# Reading an antibody interface on a bacterial response regulator

The binder, an antibody Fv, covers a surface of helices, a strand and adjoining loops on a bacterial two-component system response regulator. This surface mixes aromatic, aliphatic and charged side chains.

Target sequence: MATILIADDSATSRKAISSVLEPLGHRILHADDGRDAWDKIQSLKPDLVILDILMPQMGGFEISRQMKNTASLAHIGIIILTSLKEQTNKYWGLRQGADFYLTKPAHPKELLSCVSTLLETVK

Starting design: VH: QVQLVQSGAEVKKPGSSVKVSCKASGGAIHLYAVSWVRQAPGQGLEYLGYIVSVNKLENYNEKFKGRVTITADKSTSTAYMELSSLRSEDTAVYYCARSGRLFGPLEDLFAVWGQGTMVTVSS VL: DVVMTQSPLSLPVTLGQPASISCRSSQSLLDIFGDNDLNWFQQRPGQSPRRLIYKASNRASGVPDRFSGSGSGTDFTLKISRVEAEDVGVYYCMQEFEPSFTFGQGTKLEIK

In silico complex, binder last:
């Protein structure tokens, strides 16, 4: 059992993502903006985060960058899940330390595969 | 130690193609970013392209105008670079390089290098 | 295309003395996240390149602390505080600001 943080300013999106992950039986945490996400990452140290890029206070790229620049947080898996589809955004997301970059709407099988791969590999 | 082992030297005629292989000792090459760089005799380094298969991201040097194709084979843990329409100017040592961590963080694309493959193009 | 220009192209150095290599880019390598997207590589005679420095100033794993990188924007420097015999080789800067990535011409370091 792992702890997964879902950071997205859309409650509808957070609920949809949670429903896809439910069969895995992990502990699911939510954050509704970038500051909330960053505070929870630091205090709760989840095993995996799923980040939207476009969030108030602190964007997903900045969060990803800060996680990889912080030694105690650098091992945490990072999935970006966002409406930004351009290859340039994917390049920069991966440059800031994201492990996977997915575009909305999330296909359930793809998201589950990414989560399982990261949790299996990071162990 | 992770090692990248490349295929042996090749002698090719102008107008033909070459496909150089790059096998990763640790497996799972499709989860890494793989780049290709060449070096003509007595010359500097020249970037050819990279792929991040798991994230469906790629880039090729426009100088080659589609003559270069980079692929990765999950089942054999081997990356390939194919260069078509060979010219004498393509005589060089071809290097593969791989990211240092899984999922291909682009900040360390060139963390591990293969031994190089000499490709000689002559009539 | 981002053009990378190194100087000097040939650098004879006395053992134990410092060495300094300059790299200049045709445009700023400072990205919107505040990083300078510049690498330094070393290629010893007969060997594959290896990365020494990433993001202008961060030493790669296993690189001795006598190697340091500095600079910002368009001007970058690689320094070796005390040159050792195993430092002989060619040094390349490379920009990662914009694909397609580009290398400098190389600086050949030799012991005189």
């Amino acid at each position: 059992m792992a702890t997964i943080l879902i950071a997205d300013d859309s409650a509808t999106s957070r609920k949809a993502i949670s429903s896809v992950l439910e069969p895995l039986g992990h502990r699911i945490l939510h954050a509704d903006d970038g500051r909330d996400a960053w505070d929870k990452i630091q205090s709760l140290k989840p095993d995996l985060v799923i980040l939207d890029i476009l969030m108030p206070q602190m964007g997903g790229f900045e969060i990803s960058r800060q996680m990889k620049n912080t030694a105690s947080l650098a091992h945490i898996g990072i999935i970006i899940l966002t409406s930004l589809k351009e290859q340039t955004n994917k390049y920069w997301g991966l440059r800031q330390g994201a492990d996977f970059y997915l575009t909305k709407p999330a296909h359930p099988k793809e998201l589950l595969s990414c989560v399982s791969t990261l949790l299996e590999t990071v162990k | 130690q992770v090692q990248l082992v490349q295929s042996g030297a090749e002698v090719k005629k102008p107008g033909s193609s070459v496909k150089v292989s790059c096998k990763a000792s640790g497996g799972a090459i499709h989860l890494y970013a793989v780049s290709w760089v060449r070096q003509a005799p007595g010359q500097g380094l020249e970037y050819l392209g990279y792929i991040v298969s798991v994230n469906k991201l790629e880039n090729y040097n426009e100088k080659f105008k589609g003559r270069v194709t980079i692929t990765a084979d999950k089942s054999t843990s081997t990356a390939y670079m194919e260069l078509s329409s060979l010219r004498s100017e393509d005589t060089a040592v071809y290097y593969c390089a791989r990211s240092g961590r899984l999922f291909g963080p682009l900040e360390d694309l060139f963390a591990v290098w293969g031994q190089g493959t000499m490709v000689t193009v002559s009539s | 295309d981002v053009v990378m220009t190194q100087s000097p192209l040939s650098l004879p150095v006395t053992l134990g003395q410092p060495a300094s290599i300059s790299c200049r880019s045709s445009q700023s390598l400072l990205d919107i996240f505040g990083d300078n997207d510049l690498n330094w590589f070393q290629q010893r005679p007969g060997q594959s390149p290896r990365r020494l420095i990433y993001k202008a100033s961060n030493r790669a794993s296993g690189v001795p602390d006598r190697f340091s990188g500095s600079g910002s924007g368009t001007d970058f420097t690689l320094k070796i505080s005390r040159v050792e015999a195993e430092d002989v080789g060619v040094y390349y800067c490379m920009q990662e600001f914009e694909p397609s990535f580009t290398f400098g011409q190389g600086t050949k370091l030799e012991i005189k």

Structures and binding outcomes here are all computed, reflecting a model's judgment of the interface rather than measurement. Numbering is sequential along each chain. Binder residues are marked heavy-chain or light-chain, and the parent is the best design so far.

## Trial 1

Problem: What does heavy-chain N55F do together with light-chain D31Y/F101I?

Solution: Computed binding goes down sharply. In the parent, heavy-chain N55 in CDR-H2 hydrogen-bonds to the backbone of target D99 and Y101, while light-chain D31 and F101 rest against target W92 and Y91, respectively. Phenylalanine cannot make those side-chain bonds, a plausible cost, but the variant cannot be placed reliably and no replacement is isolated.

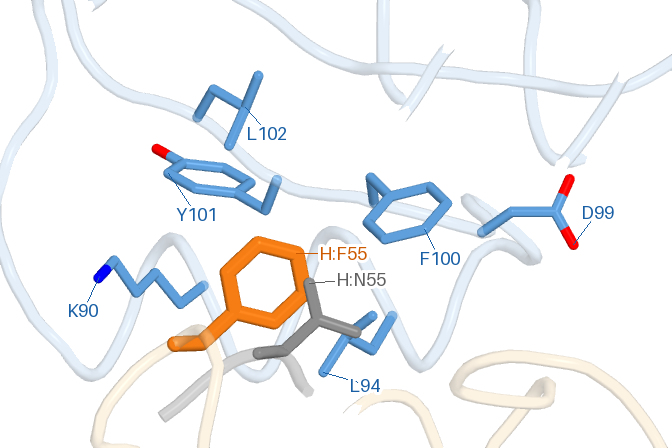
Heavy-chain N55F, old side chain gray and new orange, with target residues including K90, L94, D99 and Y101 in blue. Only one of the repeated predictions is pictured each time, with dashes for its possible hydrogen bonds; the text follows the consensus of the predictions, so the two can differ.

## Trial 2

Problem: How does heavy-chain N55T/L57S/E107F, spanning CDR-H2 and CDR-H3, fare?

Solution: The modelled interface deteriorates. The parent's heavy-chain L57 lies against target K90 and Y91, and heavy-chain E107 grazes target R95. Shrinking the leucine or disturbing the asparagine's bonds could hurt, though the variant's position is too uncertain to tell.

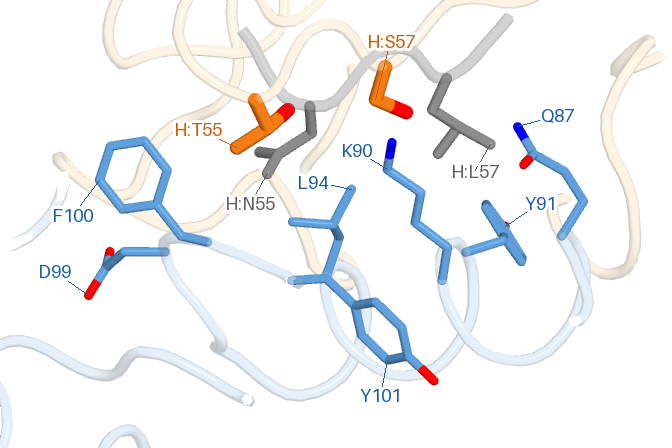
Heavy-chain N55T/L57S with target K90, Y91, L94, D99 and Y101.

## Trial 3

Problem: What follows from heavy-chain L102K in CDR-H3?

Solution: The modelled interface improves, and this variant becomes the parent. Leucine sits against target T121, which lysine only brushes. Nearby, heavy-chain P105 gains contact with target G97, and heavy-chain L106 gains a backbone hydrogen bond with target L94. The benefit may come from the way the loop settles.

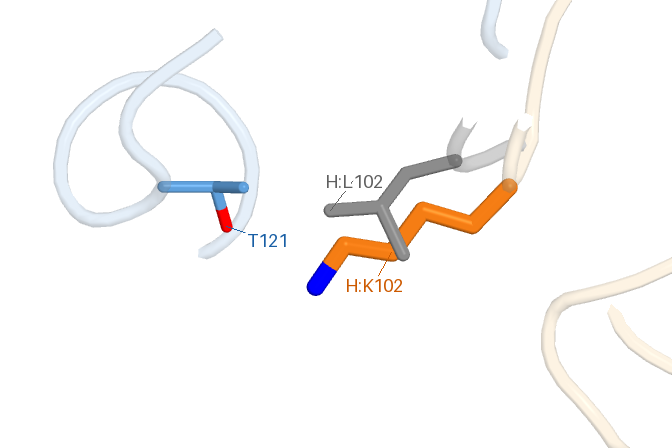
Heavy-chain L102K with target T121.

## Trial 4

Problem: How does light-chain E96L in CDR-L3 compare with the parent?

Solution: Computed binding falls steeply. Glutamate forms a salt bridge with target R95 and a backbone hydrogen bond with target Y91. Leucine cannot pair with the arginine's charge, a likely cost, although no dependable structure shows its contacts.

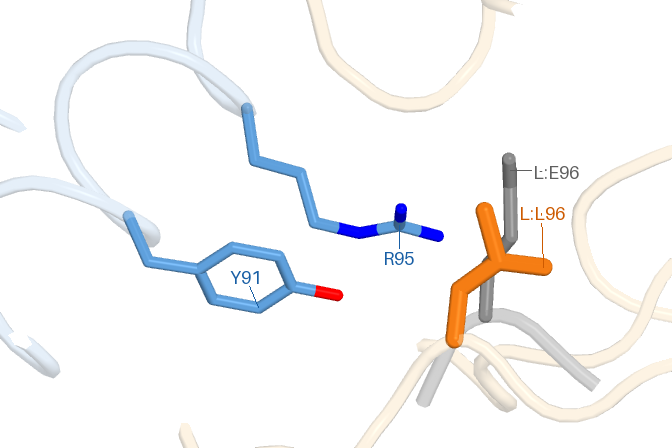
Light-chain E96L with target Y91 and R95.

## Trial 5

Problem: What is the effect of heavy-chain P105N in CDR-H3?

Solution: Computed binding goes up, and the replacement is kept. Proline's contact with target G97 gives way to a faint touch on target L94. Heavy-chain K56 loses a backbone hydrogen bond to target K90, and heavy-chain R101 approaches the similarly charged target K68. These contacts do not explain the gain; removing proline may relax the loop.

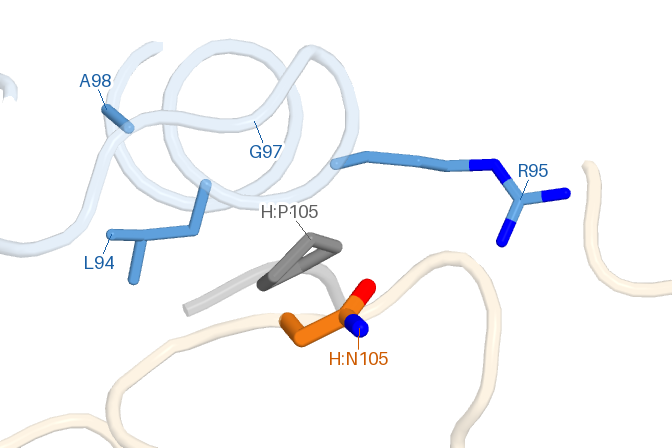
Heavy-chain P105N with target L94, R95, G97 and A98.

## Trial 6

Problem: What happens with light-chain I32R in CDR-L1?

Solution: The modelled interface improves, giving a new parent. Isoleucine has no consistent target contact, whereas arginine lies against F61 in a target helix. Its greater reach probably lets it use an aromatic surface that isoleucine misses.

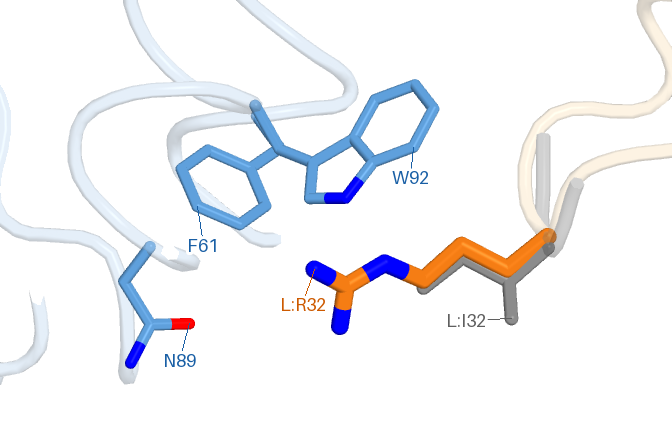
Light-chain I32R with target F61, N89 and W92.

## Trial 7

Problem: Heavy-chain L57G/F103H is combined with light-chain P99L. What results?

Solution: Computed binding goes down. Heavy-chain F103 in CDR-H3 covers target D99, F100, T117, L118 and T121; the more polar histidine loses the threonines. Heavy-chain G57 only skims target Q87 and K90, while light-chain L99 keeps target Y91 and adds T88. Poorer heavy-chain packing may outweigh that addition and new backbone bonds to target Q87, but the effects cannot be separated.

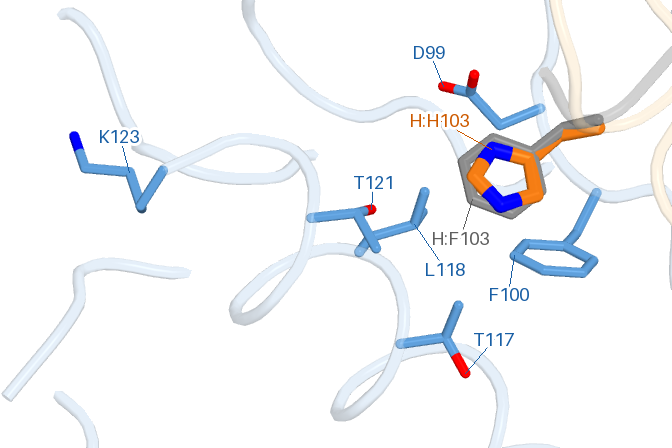
Heavy-chain F103H with target D99, F100, T117, L118 and T121.

## Trial 8

Problem: What does heavy-chain L57R in CDR-H2 do?

Solution: The modelled interface deteriorates badly. Leucine rests against target K90, and arginine brings a positive charge close to that lysine. Heavy-chain N55 also loses its backbone bond to target K90 and its contact with L94, and heavy-chain Y50 leaves target Y91. Repulsion plausibly unsettles the surrounding loop.

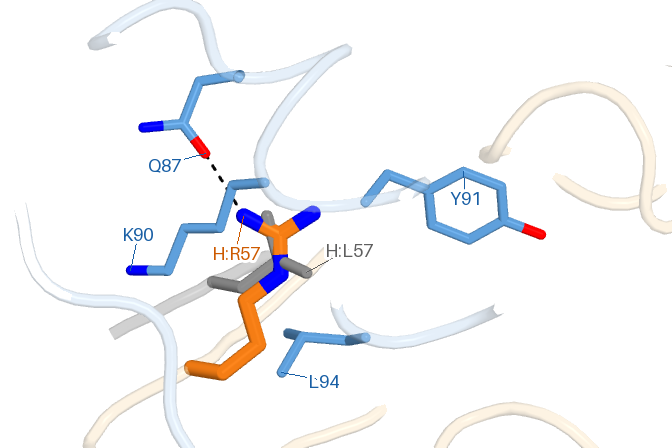
Heavy-chain L57R with target Q87, K90, Y91 and L94.

## Trial 9

Problem: How does light-chain F33I/D37Y/F101V, spanning CDR-L1 and CDR-L3, perform?

Solution: There is a large drop in computed binding. Light-chain F33 touches target F61, R65, W92 and Q96, of which isoleucine retains only R65. Light-chain Y37 trades a salt bridge with target R95 for packing and a hydrogen bond to target Q96, and light-chain V101 loses target Y91. Lost aromatic coverage and lost charge pairing could both contribute.

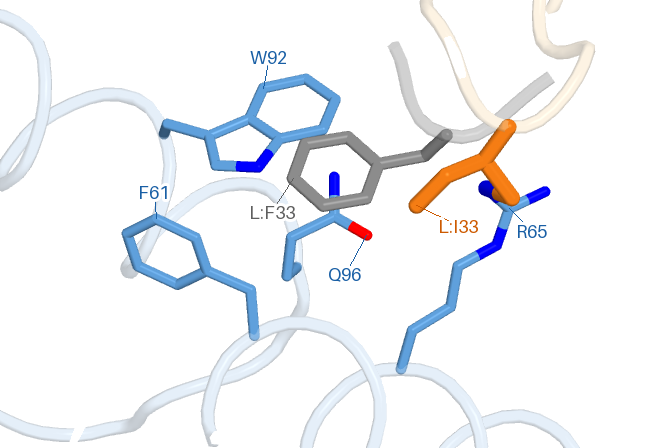
Light-chain F33I with target F61, R65, W92 and Q96.

## Trial 10

Problem: What comes of heavy-chain R101K/K102P/N105G in CDR-H3?

Solution: Computed binding rises, and all three replacements are carried forward. Heavy-chain positions 101 and 102 give up marginal contacts with target K68 and T121, respectively, while heavy-chain G105 still grazes target L94. The contacts offer no clear explanation. A changed loop shape or less repulsion near target K68 is possible.

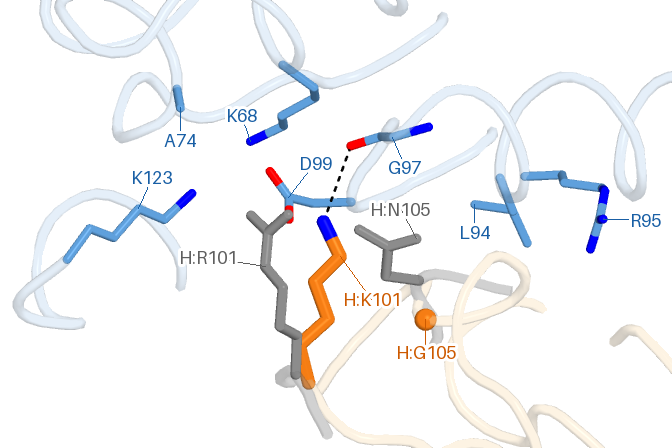
Heavy-chain R101K/N105G with target K68, L94, G97 and D99.

## Trial 11

Problem: What is the outcome of light-chain F33Y in CDR-L1?

Solution: The modelled interface deteriorates. Tyrosine keeps phenylalanine's contacts, but neighbouring light-chain R32 loses target F61, even as light-chain P99 regains target Y91. Accommodating the added hydroxyl may shift the local packing.

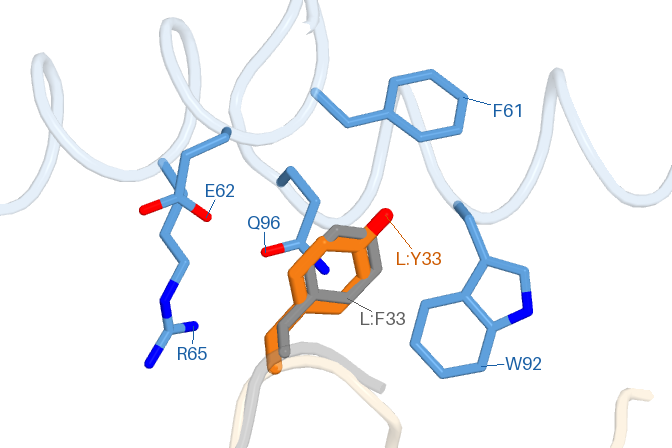
Light-chain F33Y with target F61, E62, R65, W92 and Q96.

## Trial 12

Problem: How does heavy-chain P102K in CDR-H3 fare?

Solution: Computed binding is essentially unchanged, so the parent keeps proline. Proline has no lasting target contact, and lysine only brushes target D99 and T121. This suggests that the gain in trial 10 owes more to heavy-chain R101K, N105G or both.

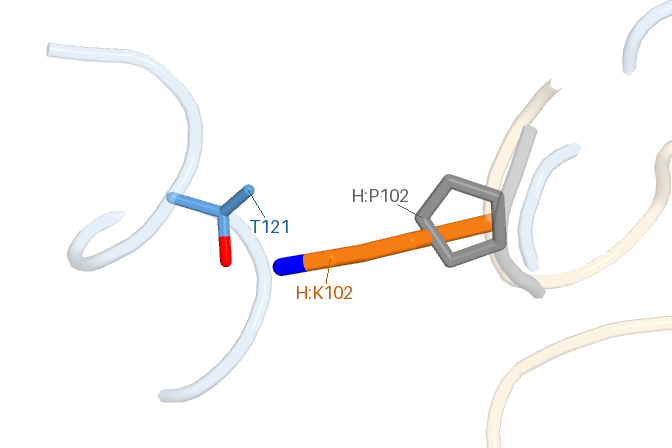
Heavy-chain P102K with target T121.

## Trial 13

Problem: What follows from heavy-chain G104N in CDR-H3?

Solution: Computed binding declines. Glycine's backbone hydrogen-bonds to the backbone of target D99. Asparagine bonds to target G97 and D99, but that backbone pairing is gone. Glycine's small size and flexibility may allow a better fit against this target loop.

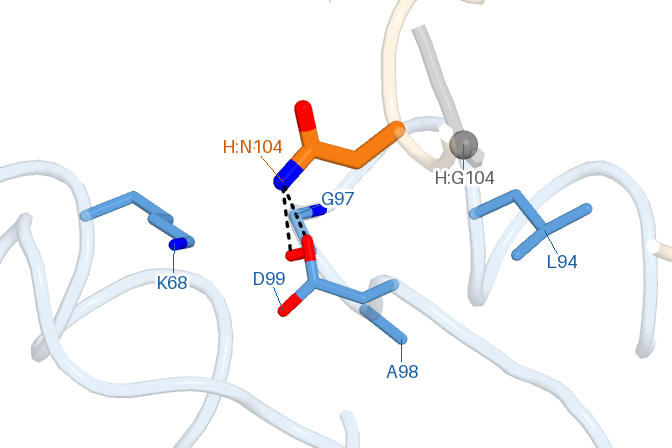
Heavy-chain G104N with target G97, A98 and D99.

## Trial 14

Problem: What does light-chain E96I in CDR-L3 do?

Solution: The modelled interface deteriorates. Isoleucine keeps the backbone bond to target Y91 and the contact with target R95, even adding a backbone bond there, but loses the salt bridge. Together with trial 4, this suggests that hydrophobic bulk cannot stand in for the negative charge.

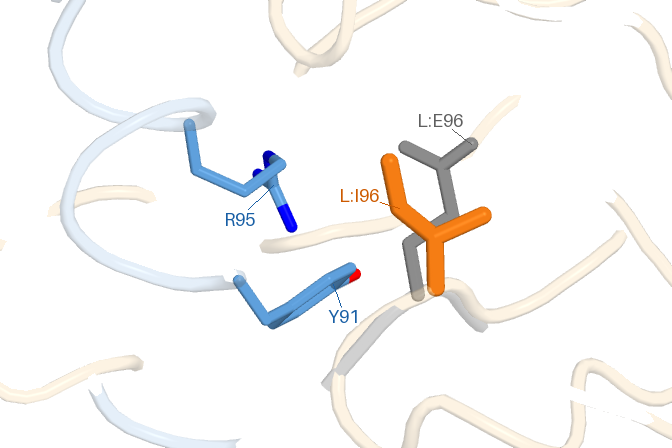
Light-chain E96I with target Y91 and R95.

## Trial 15

Problem: How does light-chain D37L in CDR-L1 compare with the parent?

Solution: Computed binding goes down. Leucine lies against target W92 and R95 but forfeits aspartate's salt bridge to the latter. Heavy-chain G104 also loses its backbone bond with target D99, and light-chain F33 loses target W92. Charge pairing again seems worth more than added packing, consistent with trial 9.

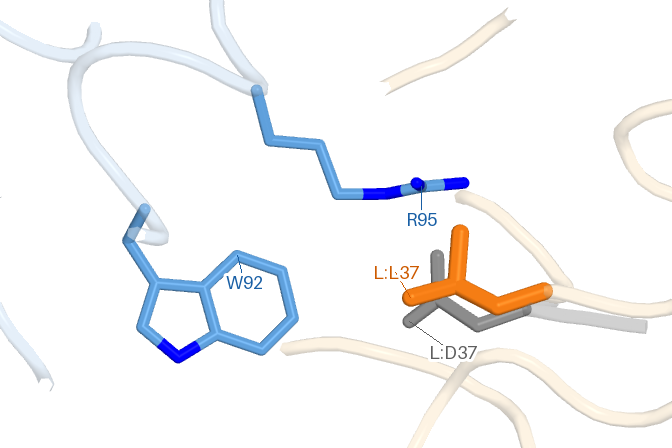
Light-chain D37L with target W92 and R95.

## The resulting design

The best design is the variant from trial 10, with computed binding far above the start. It differs from the start by heavy-chain R101K/L102P/P105G and light-chain I32R.

Final design: VH: QVQLVQSGAEVKKPGSSVKVSCKASGGAIHLYAVSWVRQAPGQGLEYLGYIVSVNKLENYNEKFKGRVTITADKSTSTAYMELSSLRSEDTAVYYCARSGKPFGGLEDLFAVWGQGTMVTVSS VL: DVVMTQSPLSLPVTLGQPASISCRSSQSLLDRFGDNDLNWFQQRPGQSPRRLIYKASNRASGVPDRFSGSGSGTDFTLKISRVEAEDVGVYYCMQEFEPSFTFGQGTKLEIK

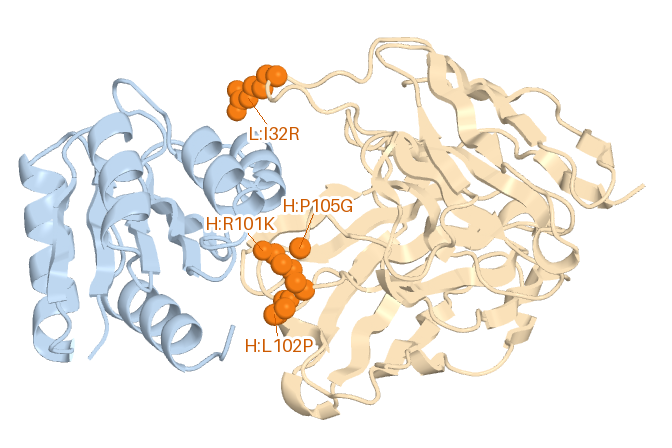
The final complex, with the target pale blue, the binder pale orange and side chains that differ from the start as orange spheres.

## What this target wants

The predictions favor acidic side chains at light-chain 37 and 96, paired with target R95. Around target F61, they favor phenylalanine at light-chain 33 and a long arginine at light-chain 32. Light-chain D35 pairs with target R65 in the model but is untested.

They also favor an uncharged leucine at heavy-chain 57 beside target K90, and glycine at heavy-chain 104 against target D99. Hydrogen-bonding heavy-chain N55, aromatic heavy-chain F103 near target F100 and aromatic light-chain F101 on target Y91 appear worth keeping, although each is replaced only in combination. Heavy-chain 101, 102 and 105 contact the target little in the final design and leave room for tuning.

The predictions argue against hydrophobic replacements for the acids facing target R95, a positive charge beside target K90, a hydroxyl on light-chain F33 and added bulk at heavy-chain G104.